# Reading a nanobody interface with HlyU, substitution by substitution

Target, the transcriptional activator HlyU from Paracoccaceae (possibly a single domain of it): MSILSRLFGRRGGGIADAPEPERHGDYAIYPEPIAEKEGFRVAARIELEIDGETKSHRMIRADICTTHEAAVSLTLVKARQLIDQQGPRIFG

Starting nanobody: QVQLVESGGGLVQAGGSLTLSCVASGRTSIIHAMGWFRQAPGKEREFVAAINLYDGSTNYADSVKGRFTISRDDAKNTVYLQMNSLKPEETAVYYCAAANNDGILPEEKYYDYWGQGTQVTVSS

Co-folded model of the target and the binder:
Amino acid sequence: MSILSRLFGRRGGGIADAPEPERHGDYAIYPEPIAEKEGFRVAARIELEIDGETKSHRMIRADICTTHEAAVSLTLVKARQLIDQQGPRIFG
Amino acid sequence: QVQLVESGGGLVQAGGSLTLSCVASGRTSIIHAMGWFRQAPGKEREFVAAINLYDGSTNYADSVKGRFTISRDDAKNTVYLQMNSLKPEETAVYYCAAANNDGILPEEKYYDYWGQGTQVTVSS
């Protein structure tokens, strides 16, 4: 048990469950699962800086996972696939 | 800052066809999906169909699959709902909806903008 690292490493706003961004090339993926009655729906905010501006896309999928951790993992898989398939076209 | 205007509603006999249109205006660049919901008297508003404006993928309620078709124009600011083989129980106010997300999910909470609705009446 590493209770000391949890106590000292997670100050400054309490213990945050907020997902850290994942990098995929120049893209930033922010997993943001949505709580539902059945679990956590796969969702993310995907950002890319283009010409000095940050463009943002909200990805939502039908997938629901029973745990937040599982939803984050599947979100990253789905977001990487979307980026690979469409690139900057996701920003319109 | 997005306005949705429906048109094409009216009276039609059972078994007939009708095409609804929805034109989006304003900050349309933030819209990734558009769709249709309907509300019959005394019932909750229910999902009908939605389309992703960029990849063209669609989602349909089971009750309308094979009879209704959602499509979009090339400019991605107008969507259409072709309704064939209409049934009297499909009498409802049809609402256009738009989302600042790509999900095309059937839950109302995922749609950010709504039109005023257009009445469709299917007579027996």

The target site includes a strand running from His57 to Ile60, loop residues Ile34, Glu36, Arg41, Arg61, Ala62 and Gly92, and helical residues Leu82, Gln86 and Arg89 to Phe91. The nanobody reaches it with its three binding loops, CDR1, CDR2 and CDR3. Numbering is sequential along each chain and follows no antibody scheme.

Binding has not been measured, and all structures and outcomes here are computed predictions. Each variant is built on the best design so far and compared with it.

## D102S

Can serine stand in for the nanobody's CDR3 aspartate?

Prediction: The modelled interaction gets weaker, and the variant has no reliable pose. Asp102 forms a salt bridge with target Arg61, hydrogen bonds to His57 and the Ile60 backbone, and pairs backbones with Arg58. It also rests against target His57 and Met59. Short, neutral serine probably cannot sustain this network.

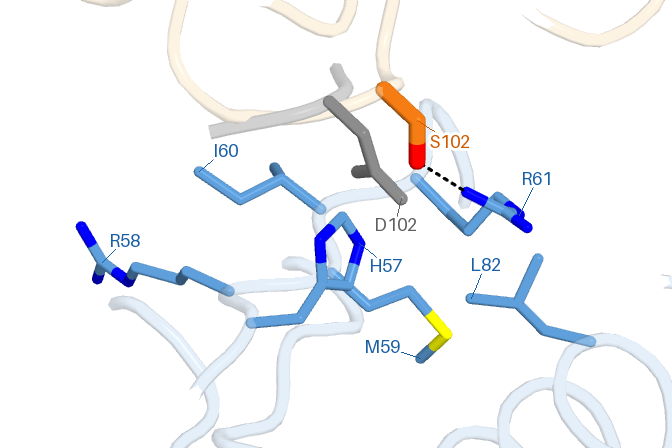
D102S beside target His57 to Arg61 and Leu82, with the old side chain in gray, the new one in orange and target residues in blue. These views use one predicted model apiece and draw its polar contacts as dashes; the discussion ignores those that don't recur across predictions.

## H32N

What happens when histidine becomes asparagine in CDR1?

Prediction: The modelled interaction is essentially unchanged. His32 lies against target His57, whereas Asn32 only grazes it, suggesting that this contact contributes little as it stands. His32 is retained.

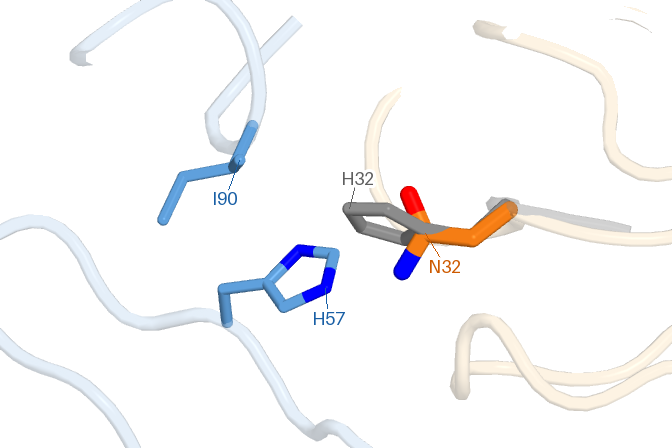
H32N with target His57 and Ile90.

## Y110G

How does CDR3 fare without the side chain at position 110?

Prediction: Removing it is computed to be highly unfavorable. Tyr110 sits against target Ile34, Arg41 and Ile60 and hydrogen bonds to Glu36 and Arg41. Glycine offers neither a ring nor a hydroxyl, which may explain why the model cannot place the variant with confidence.

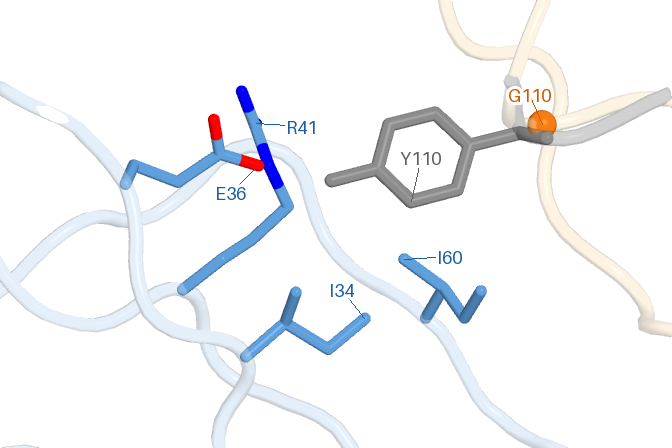
Y110G laid onto the earlier design's pose, near target Ile34, Glu36, Arg41 and Ile60.

## H32Q and D102V

What does glutamine at 32 do together with valine at 102?

Prediction: The modelled interaction becomes much weaker, with no dependable pose. Both original residues touch target His57. Valine cannot reproduce the salt bridge or side-chain hydrogen bonds of Asp102, making it the likelier cause, though glutamine's share is unknown.

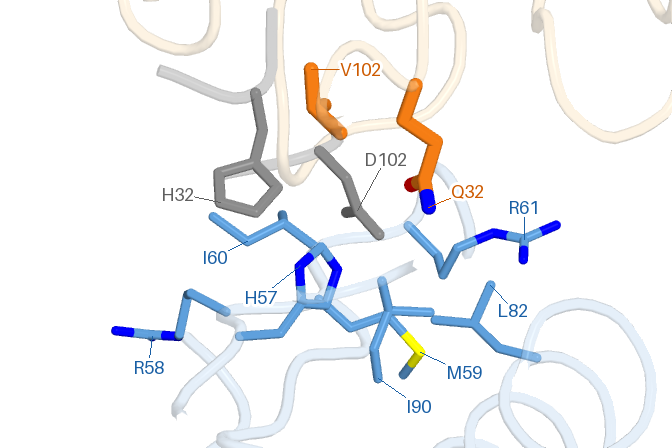
H32Q and D102V with target His57 to Arg61, Leu82 and Ile90.

## D55N and N101E

Suppose CDR2 gives up an acid while CDR3 gains one?

Prediction: This pair is computed to be very unfavorable, and its placement is uncertain. Asp55 only brushes target Gln86, while Asn101 rests on target Arg58 and Ile60. Glutamate might pair with the arginine but could fit poorly beside nonpolar isoleucine. The two effects cannot be separated.

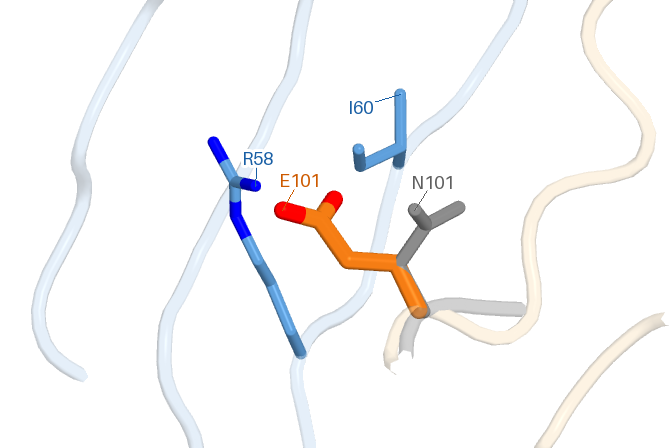
N101E laid onto the earlier design's pose, beside target Arg58 and Ile60.

## Y54L

How does leucine compare with tyrosine in CDR2?

Prediction: The modelled interaction gets stronger. Tyr54 contacts target Gly92, while Leu54 settles against target Ile90. Pairing two aliphatic side chains plausibly buries nonpolar surface more effectively. Y54L is carried forward in the new best design so far.

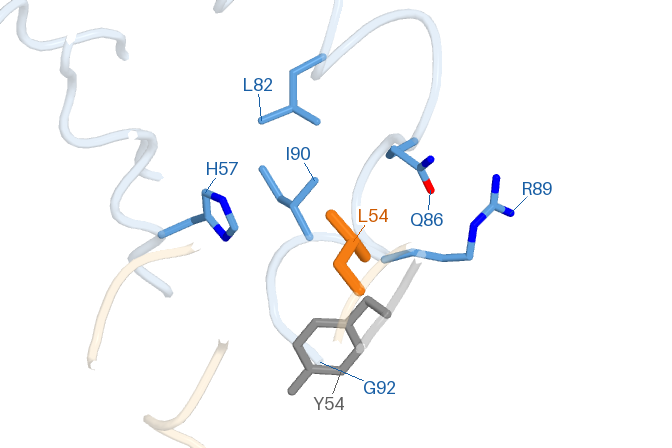
Y54L among target His57, Leu82, Gln86, Arg89, Ile90 and Gly92.

## Y110N

Can a small polar side chain do the work of the nanobody's Tyr110?

Prediction: A far weaker modelled interaction results, without a trustworthy pose. Asparagine can form hydrogen bonds, but probably lacks the reach to meet target Glu36 and Arg41 while also covering Ile34 and Ile60.

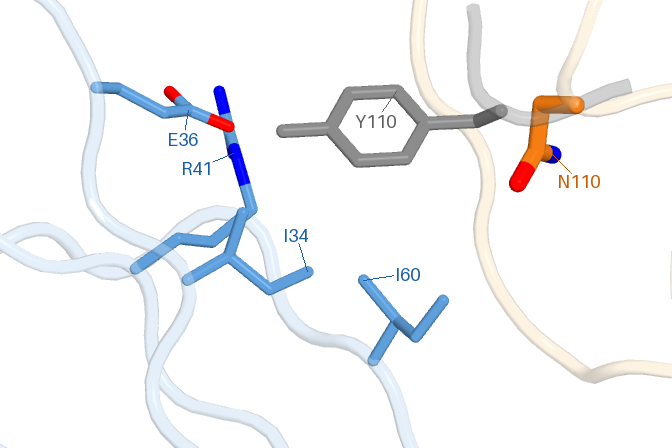
Y110N with target Ile34, Glu36, Arg41 and Ile60.

## D55E and N100E

What comes of placing glutamate at both 55 and 100?

Prediction: The combination is computed to be unfavorable. Glu55 skims target Gln86 just as Asp55 does. Asn100 lightly touches target Arg58, but Glu100 finds no lasting partner, so the added charge brings no salt bridge. Such small contact changes do not clearly explain the decline.

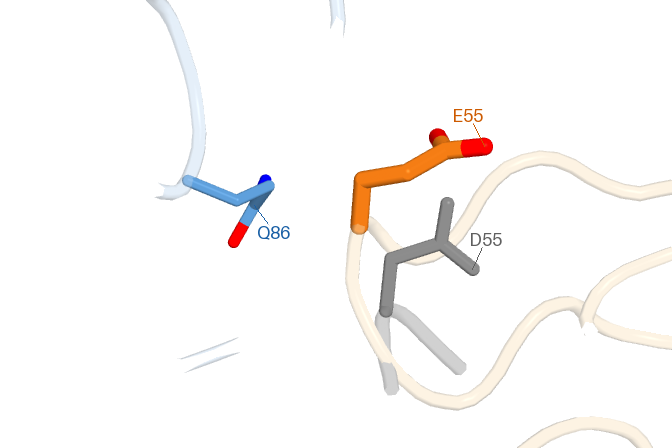
D55E beside target Gln86.

## L54I and D102G

What if isoleucine at 54 accompanies glycine at 102?

Prediction: The modelled interaction weakens sharply, and no pose is convincing. Isoleucine keeps the nonpolar character that Leu54 presents to target Ile90, although it branches differently. Glycine removes the carboxylate facing target Arg61 and may loosen the loop. That looks like the larger disruption, but both substitutions could contribute.

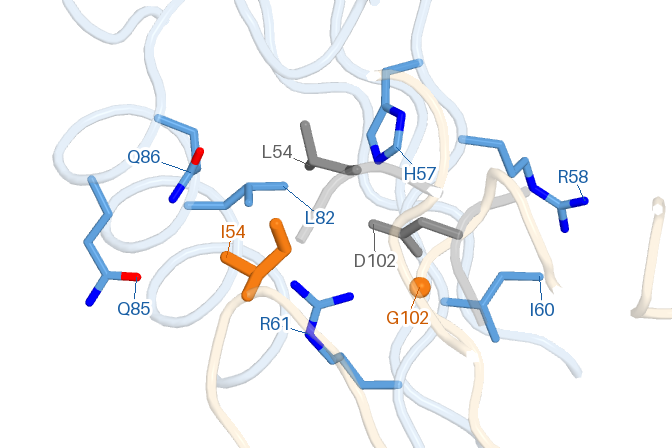
L54I and D102G with target His57, Arg58, Ile60, Arg61, Leu82, Gln85 and Gln86.

## D102M

Does a long, flexible side chain suit nanobody position 102?

Prediction: Methionine is computed to be strongly unfavorable, leaving the pose unresolved. It could in principle lie against target Met59, but cannot replace the aspartate's salt bridge to Arg61. Together with serine, it suggests that this position needs a compact, charged hydrogen-bond acceptor.

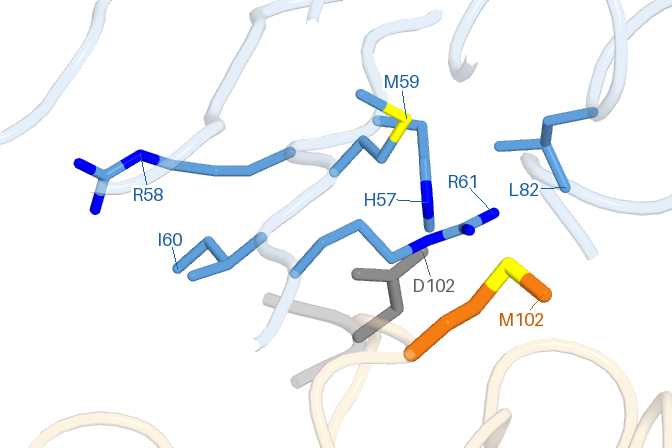
D102M with target His57 to Arg61 and Leu82.

## L54R

How does arginine behave in place of the CDR2 leucine?

Prediction: The modelled interaction gets weaker. Arg54 contacts target Gly92 instead of Ile90, much as tyrosine does. A hydrogen bond from nanobody His32 to target His57, present in the Leu54 design, also disappears. Giving up the nonpolar contact with Ile90 is a plausible cost.

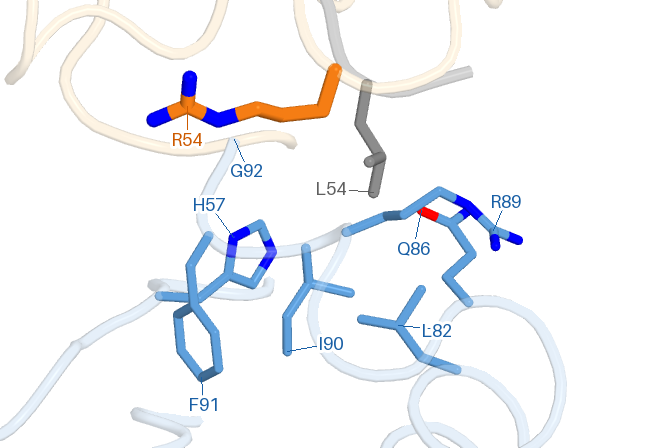
L54R among target His57, Leu82, Gln86 and Arg89 to Gly92.

## N100D and G103T

What follows from aspartate at 100 and threonine at 103 in CDR3?

Prediction: Together they are computed to be unfavorable. Asp100, like Asn100, has only a glancing contact with target Arg58. Thr103 presses on target Ile60, which Gly103 scarcely reaches. The extra contact does not account for the outcome; the loop may need glycine's flexibility, or the new charge may be costly.

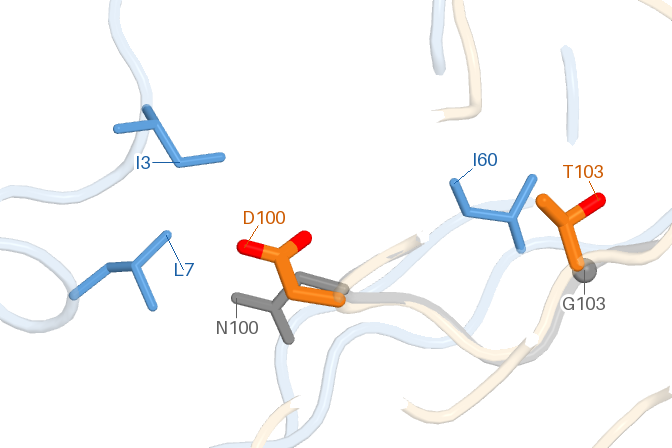
N100D and G103T with the old binder laid onto the new pose, showing target Ile3, Leu7 and Ile60.

## L54I and L105S

What is the effect of isoleucine at 54 with serine at 105?

Prediction: The modelled interaction is much weaker, and the binder's position becomes uncertain. Leu54 meets target Ile90, and Leu105 lies on target Arg41 and Ala62. Serine would leave much of that second patch uncovered, but isoleucine, untested alone at 54, may share responsibility.

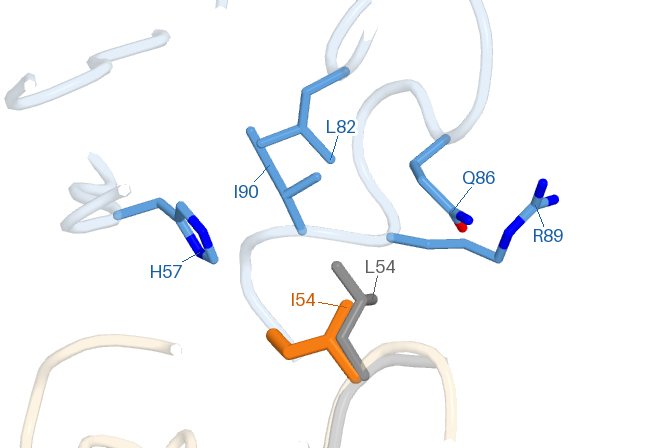
L54I laid onto the earlier design's pose, near target His57, Leu82, Gln86, Arg89 and Ile90.

## N101V and D102N

How do valine and asparagine perform at these neighboring CDR3 positions?

Prediction: The computed effect is highly unfavorable, with no secure pose. Valine removes the amide that Asn101 holds against target Arg58 and Ile60. Asparagine keeps the shape of Asp102 but loses the charge that pairs with target Arg61. This fits a need for that charge without proving it, since valine arrives too.

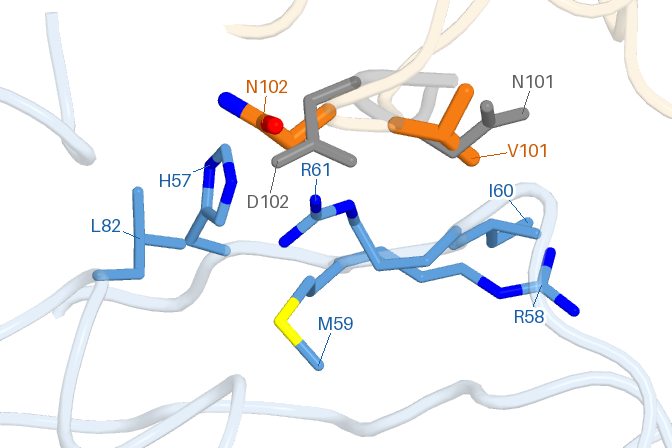
N101V and D102N with target His57 to Arg61 and Leu82.

## L54R and D55G

What happens when arginine at 54 has glycine next to it?

Prediction: The modelled interaction weakens. Arg54 again trades target Ile90 for Gly92, and Gly55 loses the aspartate's faint contact with target Gln86. Nanobody His32 loses both its hydrogen bond and its packing with target His57. Arginine is unfavorable by itself, and glycine does not rescue it.

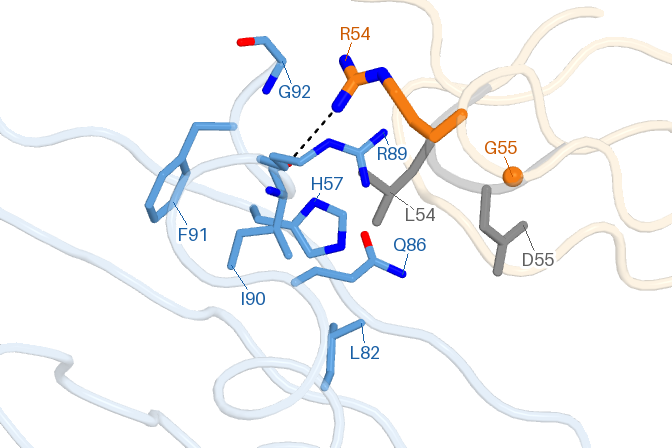
L54R and D55G with target His57, Leu82, Gln86 and Arg89 to Gly92.

## H32F and N101H

What do phenylalanine at 32 and histidine at 101 bring?

Prediction: The modelled interaction gets much stronger. Phe32 gives up the histidine's hydrogen bond to target His57 but still lies against it, and now also reaches Ile90, Phe91 and Gly92. His101 keeps the asparagine's partners, target Arg58 and Ile60, while Leu54 gains a backbone hydrogen bond to target Gln86.

The broader nonpolar contact at 32 is an appealing explanation, although neither substitution is tested alone. Both are carried forward.

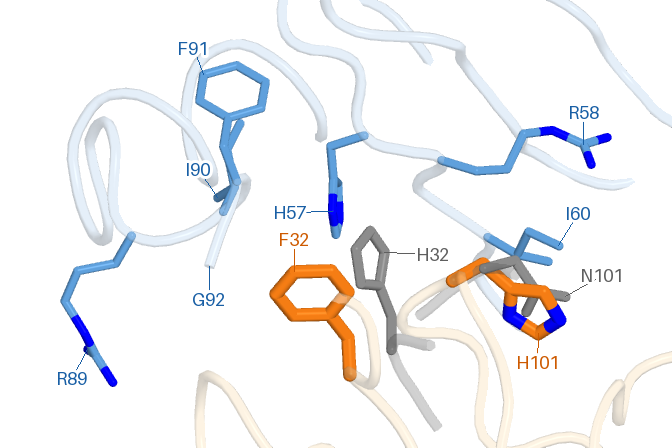
H32F and N101H with target His57, Arg58, Ile60 and Arg89 to Gly92.

## L54F and Y110I

Suppose position 54 gains an aromatic ring while position 110 loses one?

Prediction: The exchange is computed to be very unfavorable and yields no reliable pose. Phenylalanine may crowd the spot where Leu54 meets target Gln86 and Ile90. Isoleucine cannot make the hydrogen bonds from Tyr110 to target Glu36 and Arg41. That loss agrees with the other substitutions at 110, but phenylalanine's part remains open.

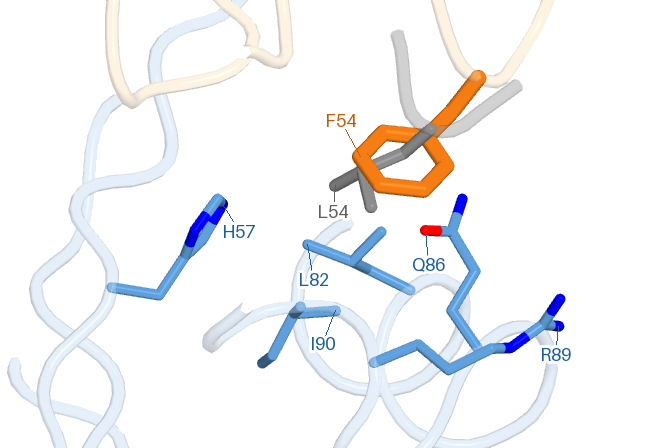
L54F near target His57, Leu82, Gln86, Arg89 and Ile90.

## I30S and L105I

How does serine at 30 in CDR1 combine with isoleucine at 105?

Prediction: The pair is computed to be favorable, and both substitutions are kept. Neither Ile30 nor Ser30 makes steady contact with the target. Ile105 retains the leucine's contacts with target Arg41 and Ala62 and adds Ile60. Meanwhile, Leu54 stops packing on target Gln86, and nanobody Glu107 comes close to the like-charged target Glu36.

Better coverage of Ile60 may outweigh these costs, though an indirect effect of Ser30 is possible.

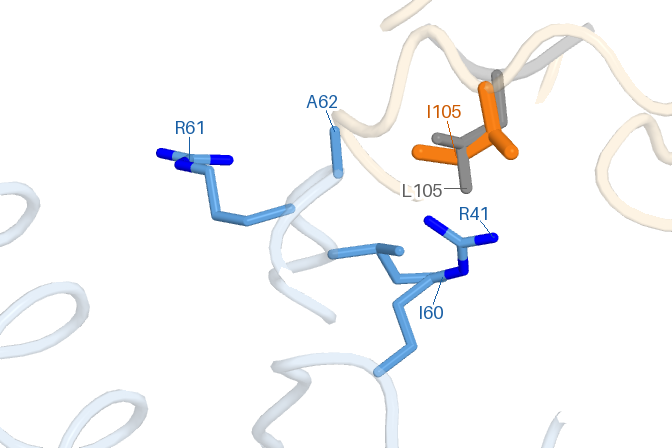
L105I with target Arg41, Ile60, Arg61 and Ala62.

## The resulting design and what the target asks for

The best design overall carries I30S, H32F, Y54L, N101H and L105I. Its modelled interaction is much stronger than that of the starting nanobody, and its interface is predicted with confidence.

Final sequence: QVQLVESGGGLVQAGGSLTLSCVASGRTSSIFAMGWFRQAPGKEREFVAAINLLDGSTNYADSVKGRFTISRDDAKNTVYLQMNSLKPEETAVYYCAAANHDGIIPEEKYYDYWGQGTQVTVSS

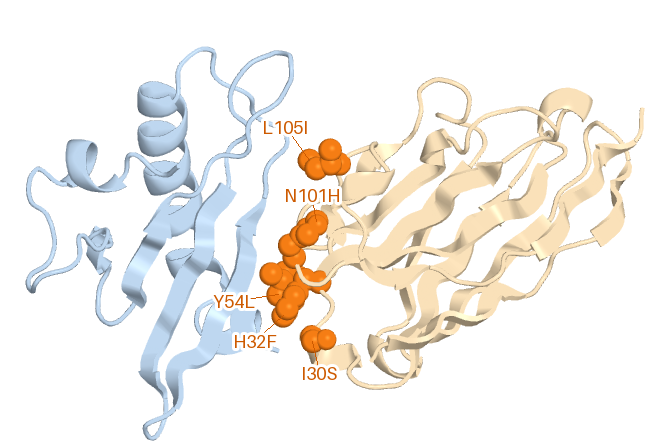
The whole final complex, with the target in pale blue, the binder in pale orange and side chains that differ from the start as orange spheres.

The predictions favor two anchors in CDR3. Aspartate at 102 joins the target strand and pairs with Arg61. Tyrosine at 110 combines a ring against target Ile34, Arg41 and Ile60 with hydrogen bonds to Glu36 and Arg41. Nearby, nanobody Glu107 and Lys109 form salt bridges with target Arg41 and Glu36 respectively, though neither is varied.

Around these anchors, the predictions favor well-fitted nonpolar contacts: leucine at 54 against target Ile90, phenylalanine at 32 across target His57 and Ile90 to Gly92, and isoleucine at 105 over target Arg41, Ile60 and Ala62. Histidine at 101 fits beside target Arg58 and Ile60. Only the leucine's benefit is shown in isolation.

The predictions argue against neutral replacements for Asp102, smaller side chains at 110 and arginine at 54. With less certainty, because they come from paired substitutions, they also discourage serine at 105 and added acids at 100 or 101, even with target Arg58 close by.